Q: What surface of the target does this minibinder cover? The target is repressor protein CI from phage phi80, and the binder has 76 residues.

Target sequence: SSISERIKFLLAREGLKQRDLAEALSTSPQTVNNWIKRDALSREAAQQISEKFGYSLDWLLNGEGSPKKDLESNIPPESEWGTVDAWDKNTPLPDDEVEVPFLKDIEFACGDGRVHDEDHNGFKLRFSKATLRRVGANSDGSGVLCFPASGDSMEPVIPDGATVAVDTGNKRVIDGELYAINQGDLKRIKQLYRKPGGKILIRSINRDYDDEEADEADVEIIGFVFWYSVLRYRR

Starting binder: MRAYLYITDDGERLPVEVSVSDDGTTRITFPDGDEPEIRFLDVPPPTSVSELISHLEAALGRFLKARIKEWKERRR

The predicted pose of the binder on its target:
Amino acid sequence: SSISERIKFLLAREGLKQRDLAEALSTSPQTVNNWIKRDALSREAAQQISEKFGYSLDWLLNGEGSPKKDLESNIPPESEWGTVDAWDKNTPLPDDEVEVPFLKDIEFACGDGRVHDEDHNGFKLRFSKATLRRVGANSDGSGVLCFPASGDSMEPVIPDGATVAVDTGNKRVIDGELYAINQGDLKRIKQLYRKPGGKILIRSINRDYDDEEADEADVEIIGFVFWYSVLRYRR
Amino acid sequence: MRAYLYITDDGERLPVEVSVSDDGTTRITFPDGDEPEIRFLDVPPPTSVSELISHLEAALGRFLKARIKEWKERRR
Repeated sequence: SSISERIKFLLAREGLKQRDLAEALSTSPQTVNNWIKRDALSREAAQQISEKFGYSLDWLLNGEGSPKKDLESNIPPESEWGTVDAWDKNTPLPDDEVEVPFLKDIEFACGDGRVHDEDHNGFKLRFSKATLRRVGANSDGSGVLCFPASGDSMEPVIPDGATVAVDTGNKRVIDGELYAINQGDLKRIKQLYRKPGGKILIRSINRDYDDEEADEADVEIIGFVFWYSVLRYRR
Repeated sequence: MRAYLYITDDGERLPVEVSVSDDGTTRITFPDGDEPEIRFLDVPPPTSVSELISHLEAALGRFLKARIKEWKERRR
């Protein structure tokens, strides 16, 4: 890592803004910003940081060894850290992963919900084959679709705009599980329960929505929801 | 689970600390002071650092690419 990267790492770990570090070291925020922008740190500044916050001088200056001197922190040397590769559509697909389609523009543009074999958006998600096997989906990704959740009926569990993954090959209702269904022109995520007389109870997690009941034959199930993700920022 | 990782793109590296709680909540601490909380609900938590890496790449690759691109632009 670079000096700039190491300073940013320690700021994040200590819960400090640049101005907070400057105050602790009795210097200006401009000076701290310059260390980051210029990728440069004097030995004197590094020594102050080391003394005040317990980071290794060798690590601050050269990226060598464990970041902190405090044995209780137990941060391994950077050479032992793992790597996560960012990717885009041009990145080769690893052998242990598959791509699945994300249905964004067709669902919004048409309003009728027609699903095409081609990915018109150019956007896909990747799943490990191991994950798909664990959830009972085809490990080659066939039958798996992703789309954004719409509405607030599944809050606080699935907020509006979360991404969901659906196994379209799995439409058998198991009580209490989540399914993607068509309700008119809209796709919804609901809990489903089987009831006597061939009925299905359709439940929203959000308590502001009433339960619905429909004949099983009238419920158009897209598939079983096995995964979803939400990005939230803590500020 | 707690892991120390590099997010990499095209030769650039961004050091992060990642924690996964028992409820499947993943917290990533970025160097710029942002601390997004990324939640993987209804997916079993990873049992190894290797599995965690696979989950992050699969689900978040484009997000991670955007973060590294933003960091690169600040360094120009």

A: It covers two exposed strands and the helices nearby. The binder's first strand pairs with target G82 to A86, its fourth strand pairs with target V230 to R232, and its helix reaches target V84, F127 and W227. Every structure and outcome here is a computer prediction, with nothing measured in a lab. Each design is compared with the baseline, the best one so far.

Q: What does Y4S do in the first strand?

A: Predicted affinity is about the same, so Y4 stays. Serine still touches target F9 and W81, but gives up packing against target I75 and P76 and a hydrogen bond to target R13. The ring appears dispensable here.

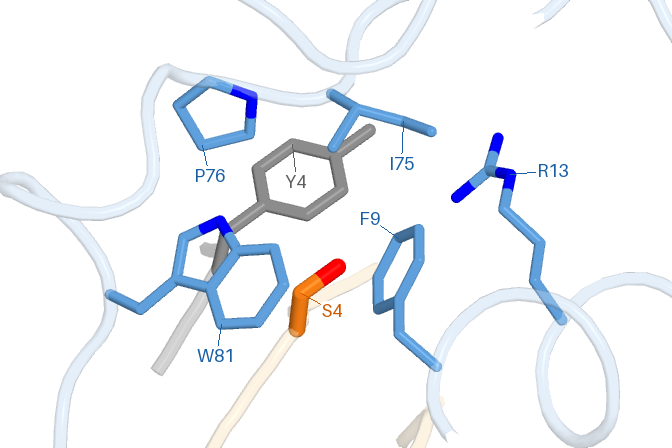
Y4S, with the old side chain gray, the new one orange, and target F9, R13, I75, P76 and W81 blue. In every panel, a dashed line is a polar contact in that particular model; the discussion ignores those that don't recur across predictions.

Q: And E57R, in the helix?

A: Predicted binding is stronger, and this becomes the baseline. The glutamate sits beside two acids, target D85 and E97. Arginine forms a salt bridge with target E97 and lies against target W87. Relieving that repulsion probably outweighs placing a positive charge near target R126.

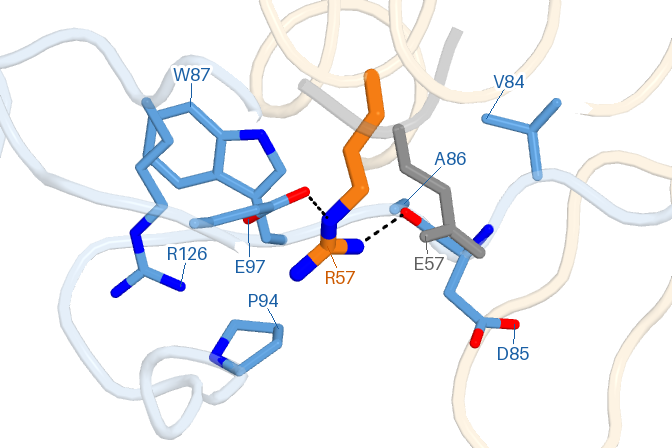
E57R among target D85, W87, E97 and R126.

Q: How does I7W+P36D+R67A fare?

A: Predicted affinity holds level, and the baseline stands. Tryptophan meets target V84 as isoleucine does. D36 keeps contact with target L231 and adds hydrogen bonds to target S229 and V230, while position 67 only grazes the target either way.

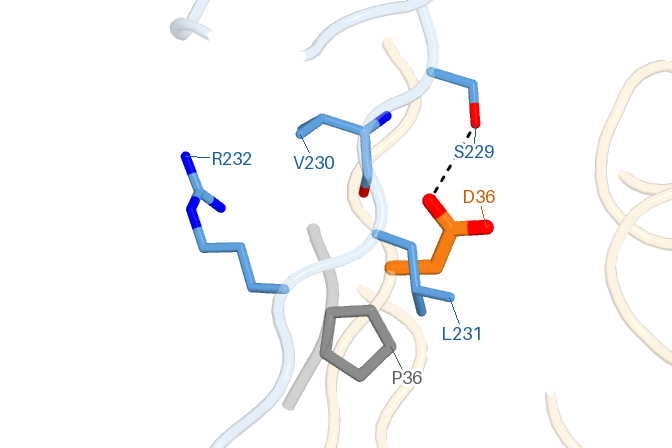
P36D beside target S229, V230 and L231.

Q: What about T8E+R57Q+W71Y?

A: There is no predicted gain or loss, so none is kept. E8 preserves the strand pairing but trades a hydrogen bond to target D85 for a like-charge approach. Q57 replaces the salt bridge to target E97 with a hydrogen bond, and Y71 settles against target K8.

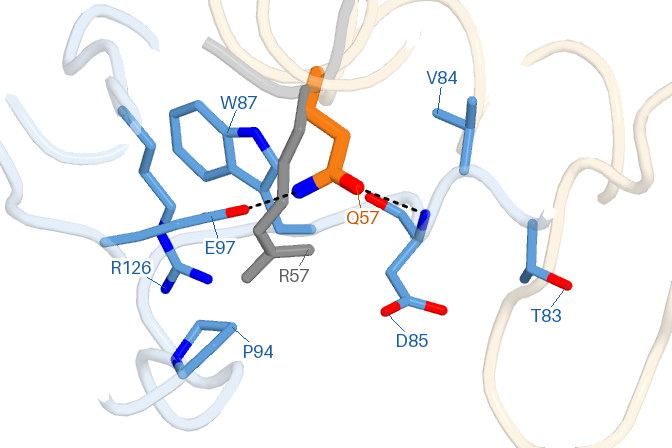
R57Q near target V84, D85, W87 and E97.

Q: What comes of Y4F+L41P+E51D?

A: Predicted binding is essentially unchanged, as is the baseline. F4 retains the ring's contacts with target I75, P76 and W81, and D51 retains the salt bridge to target R134. Proline, which has no backbone NH, loses position 41's hydrogen bond with target F226 but still touches target Y228.

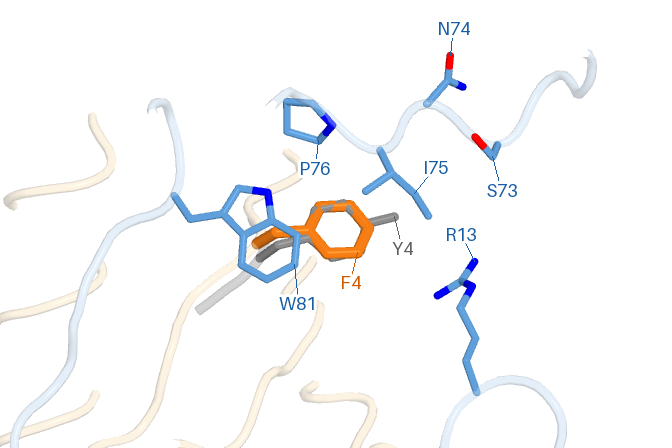
Y4F beside target I75, P76 and W81.

Q: And Y6F+T8E+A58P?

A: Predicted affinity is higher, and all three substitutions carry forward. F6 stays on target W81 and adds target S1 and E78, while E8 keeps its backbone pairing. Where alanine touches only target F127, P58 also reaches target R126 and W227. Fuller nonpolar packing may explain the result, though no substitution can be credited alone.

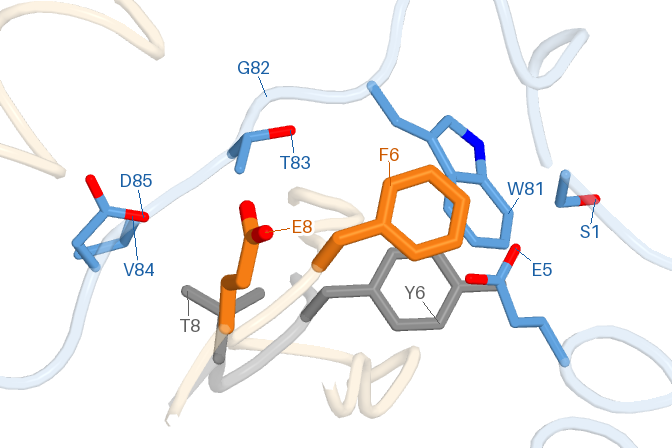
Y6F+T8E along target W81 to D85, with target S1 nearby.

Q: What does L5I do?

A: It leaves predicted affinity about where it is, and L5 stays. Both side chains rest against target G82, so moving the branch point seems to offer little.

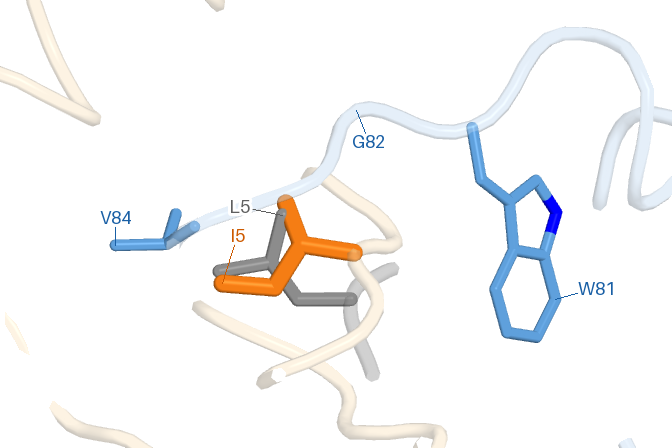
L5I near target W81, G82 and V84.

Q: How about R13N+G33D+R57M?

A: Predicted binding is far weaker, and the design is dropped. The binder adopts a different pose, in which none of the new residues holds a steady contact. Binder R13 and G33 are marginal in the baseline, whereas R57 engages target W87 and E97. That makes R57M a suspect, but replacing a flexible glycine could also matter.

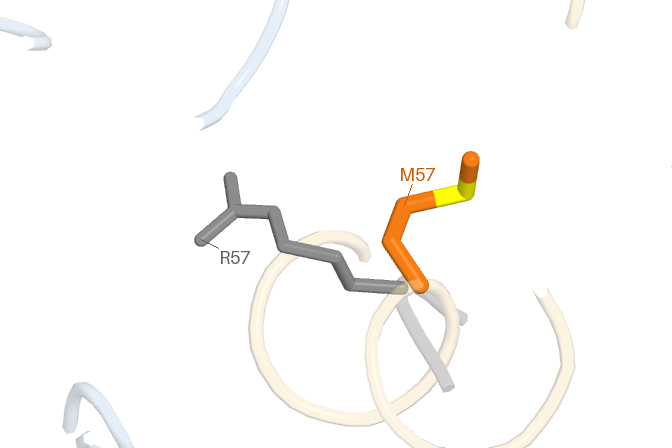
R57M, with the old binder overlaid on the new pose.

Q: What happens with D34Y+R57H+L60W?

A: Predicted affinity is similar, so the baseline remains. Y34 spreads from target Y233 to L231 and R232, H57 hydrogen-bonds to target E97 in place of the salt bridge, and W60 exchanges target V84 for S229. Elsewhere, binder E51 loses its salt bridge to target R134, so the changes may offset each other.

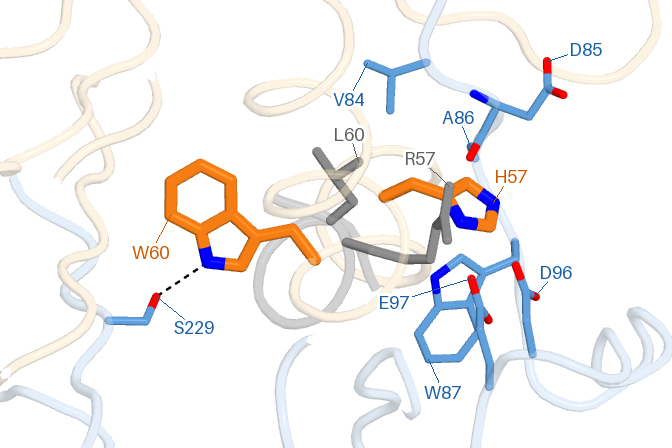
R57H+L60W with target V84, W87, E97 and S229.

Q: And Y4W+L41V+P58D?

A: This is a predicted loss, and it is not kept. The pose shifts, although W4 preserves tyrosine's contacts. V41 loses target V225 and F226. D58 gains hydrogen bonds to target S128 and T131, but leaves target W227 and brings an acid near target E97. Either of those two substitutions could plausibly be costly.

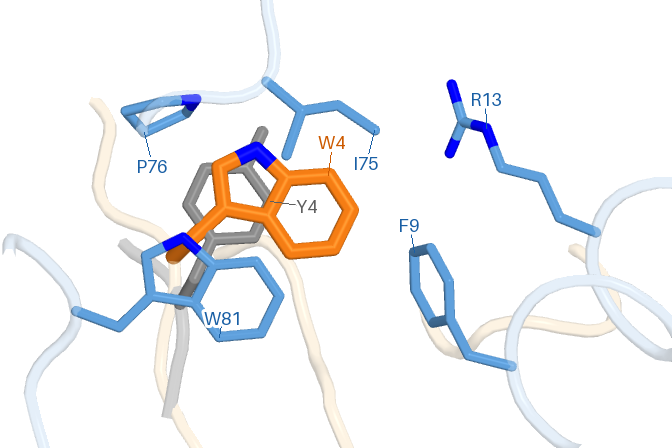
Y4W among target F9, I75, P76 and W81.

Q: What about I7Y+L41V+V49Y?

A: Predicted affinity is lower, so the baseline holds. Y7 and Y49 make fuller contact with target V84 and G82 respectively, but binder Y4 loses its backbone bond to target G82, and V41 no longer reaches target V225. The bulky rings may disturb the strand pairing, or valine may be too short.

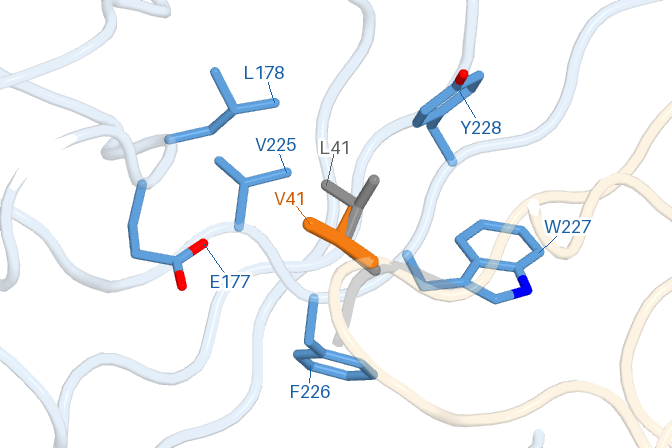
L41V beside target V225, F226 and Y228.

Q: What does I38H do in the fourth strand?

A: It brings a large predicted loss and is discarded. Isoleucine lies against target W227, while with histidine the binder cannot be placed reliably at all. A polar ring probably suits this hydrophobic spot poorly.

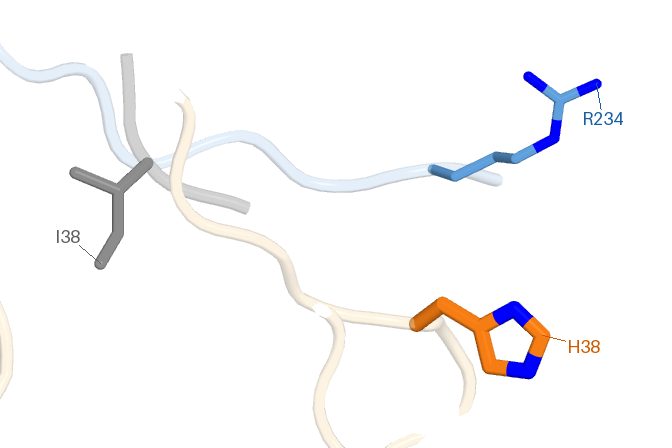
I38H and target R234, with the old binder overlaid on the new pose.

Q: And F6W?

A: Predicted binding hardly moves, and F6 stays. Tryptophan keeps the strand pairing and target W81, touching target E5 instead of E78. Binder R57 also loses its salt bridge to target E97, which suggests that bridge is not essential.

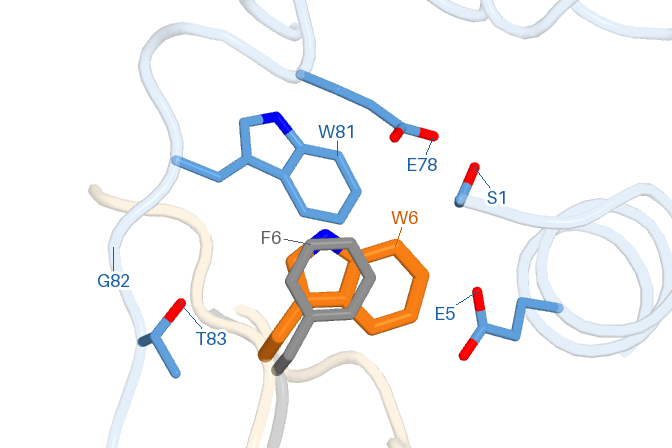
F6W near target S1, E5, E78 and W81.

Q: How does E37L fare?

A: Predicted affinity is comparable, so E37 remains. Leucine keeps the backbone bond to target V230 and adds packing against target R232. The backbone seems to matter more here than the side chain.

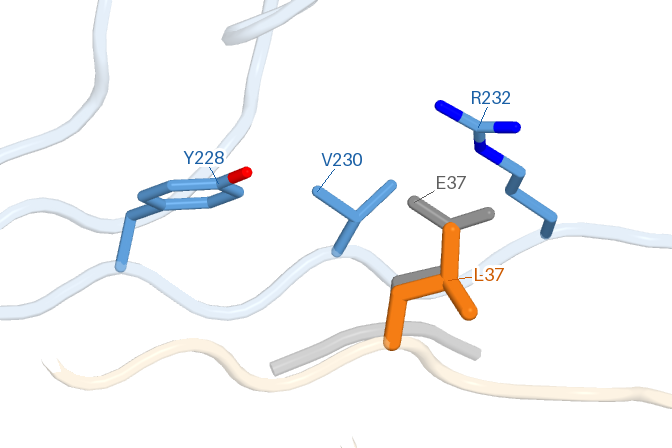
E37L beside target Y228, V230 and R232.

Q: What comes of P31Y+P44Q+R57H?

A: Predicted binding is neither stronger nor weaker, and none is adopted. In a shifted pose, Y31 reaches target K8, L11 and A12, and Q44 meets target Y228, where both prolines have only glancing contacts. H57 again hydrogen-bonds to target E97. The added contacts bring no evident benefit.

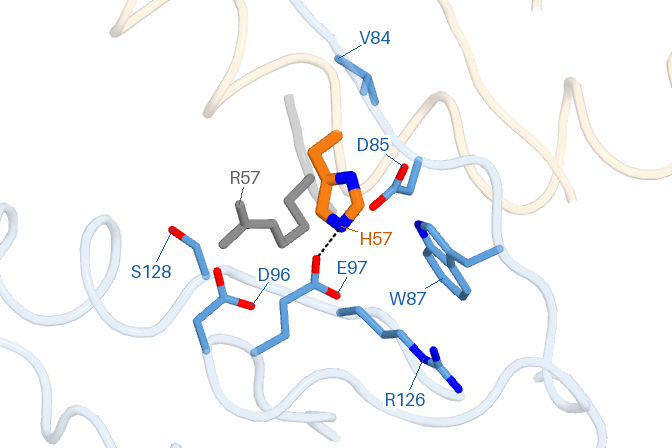
R57H near target V84, W87 and E97.

Q: What about H55N?

A: Predicted affinity stays level, and H55 is retained. Asparagine preserves the hydrogen bond to target R134 and adds one to target T131, so either polar side chain appears adequate.

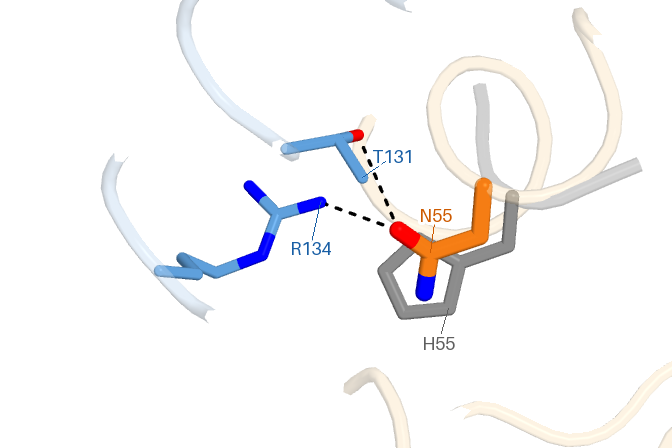
H55N with target T131 and R134.

Q: And D9H?

A: That gives a predicted gain and joins the baseline. Aspartate simply rests against target A86, whereas histidine hydrogen-bonds to target D88. Binder L60 also gains a backbone bond with target W87. Replacing an acid with a hydrogen-bond donor likely suits this acidic stretch.

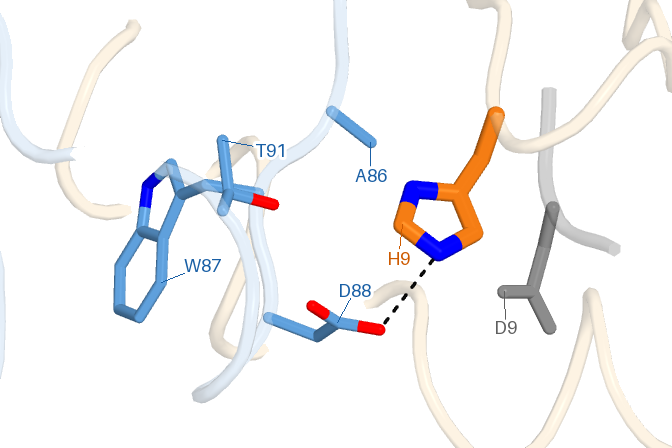
D9H beside target A86, W87 and D88.

Q: What does P31A do in the loop?

A: Predicted binding is weaker, so P31 stays. Both residues touch target K8, and that contact does not explain the difference. Binder I7 and F40 lose packing against target A86 and F226 respectively, hinting at an indirect effect. Proline is not strictly required, since tyrosine is tolerated in an earlier combination.

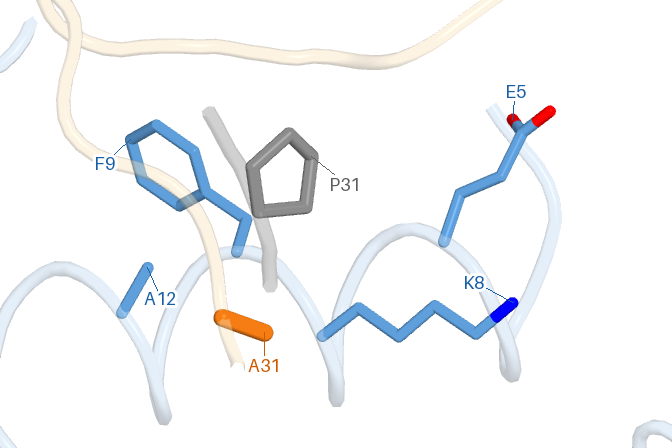
P31A near target E5, K8, F9 and A12.

Q: How about I38L+R39V+R74E?

A: There is no appreciable change in predicted affinity, and the baseline stands. L38 trades packing against target W227 and S229 for a backbone bond with target V230. V39 loses the backbone bond to target Y228 but takes over target W227, perhaps compensating. E74 only brushes the target.

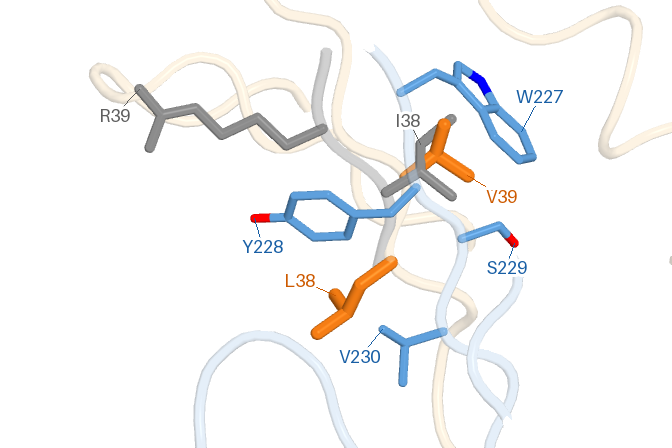
I38L+R39V along target W227 to V230, with the old binder overlaid on the new pose.

Q: Which design is best overall?

A: The one carrying Y6F+T8E+D9H+E57R+A58P. Its predicted binding is far stronger than the starting binder's, though confidence in the modelled interface is only moderate.

Final binder: MRAYLFIEHDGERLPVEVSVSDDGTTRITFPDGDEPEIRFLDVPPPTSVSELISHLRPALGRFLKARIKEWKERRR

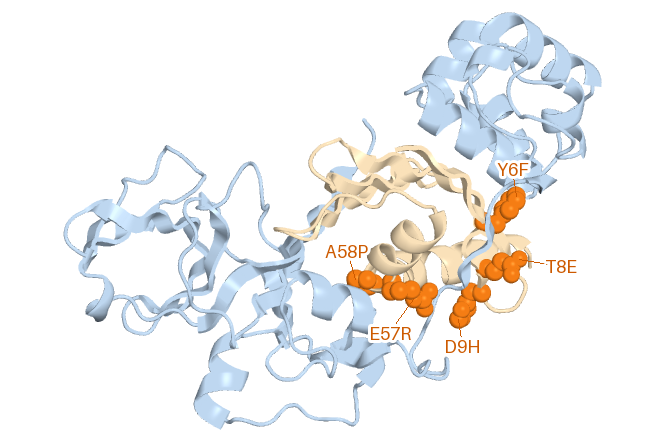
The final complex, with the target pale blue, the binder pale orange and the substituted side chains as orange spheres.

Q: What does this target want from a binder?

A: The predictions favor backbone pairing along both target strands, G82 to A86 and F226 to R232, supported by nonpolar side chains. That means an aromatic ring at binder position 6 against target W81, and an aliphatic residue at 38 or 39 against target W227. Binder P58 and L41 also fit well, though their evidence comes only from combined substitutions.

Near target D85, D88 and E97, the predictions favor hydrogen-bond donors over acids at two binder positions: histidine at 9 and arginine at 57, where glutamine and histidine are also tolerated in combinations. The preference is local, since binder E8 is accommodated beside target D85. The predictions argue against histidine at 38 and alanine at 31 and, less certainly, against valine at 41, methionine at 57 and aspartate at 58.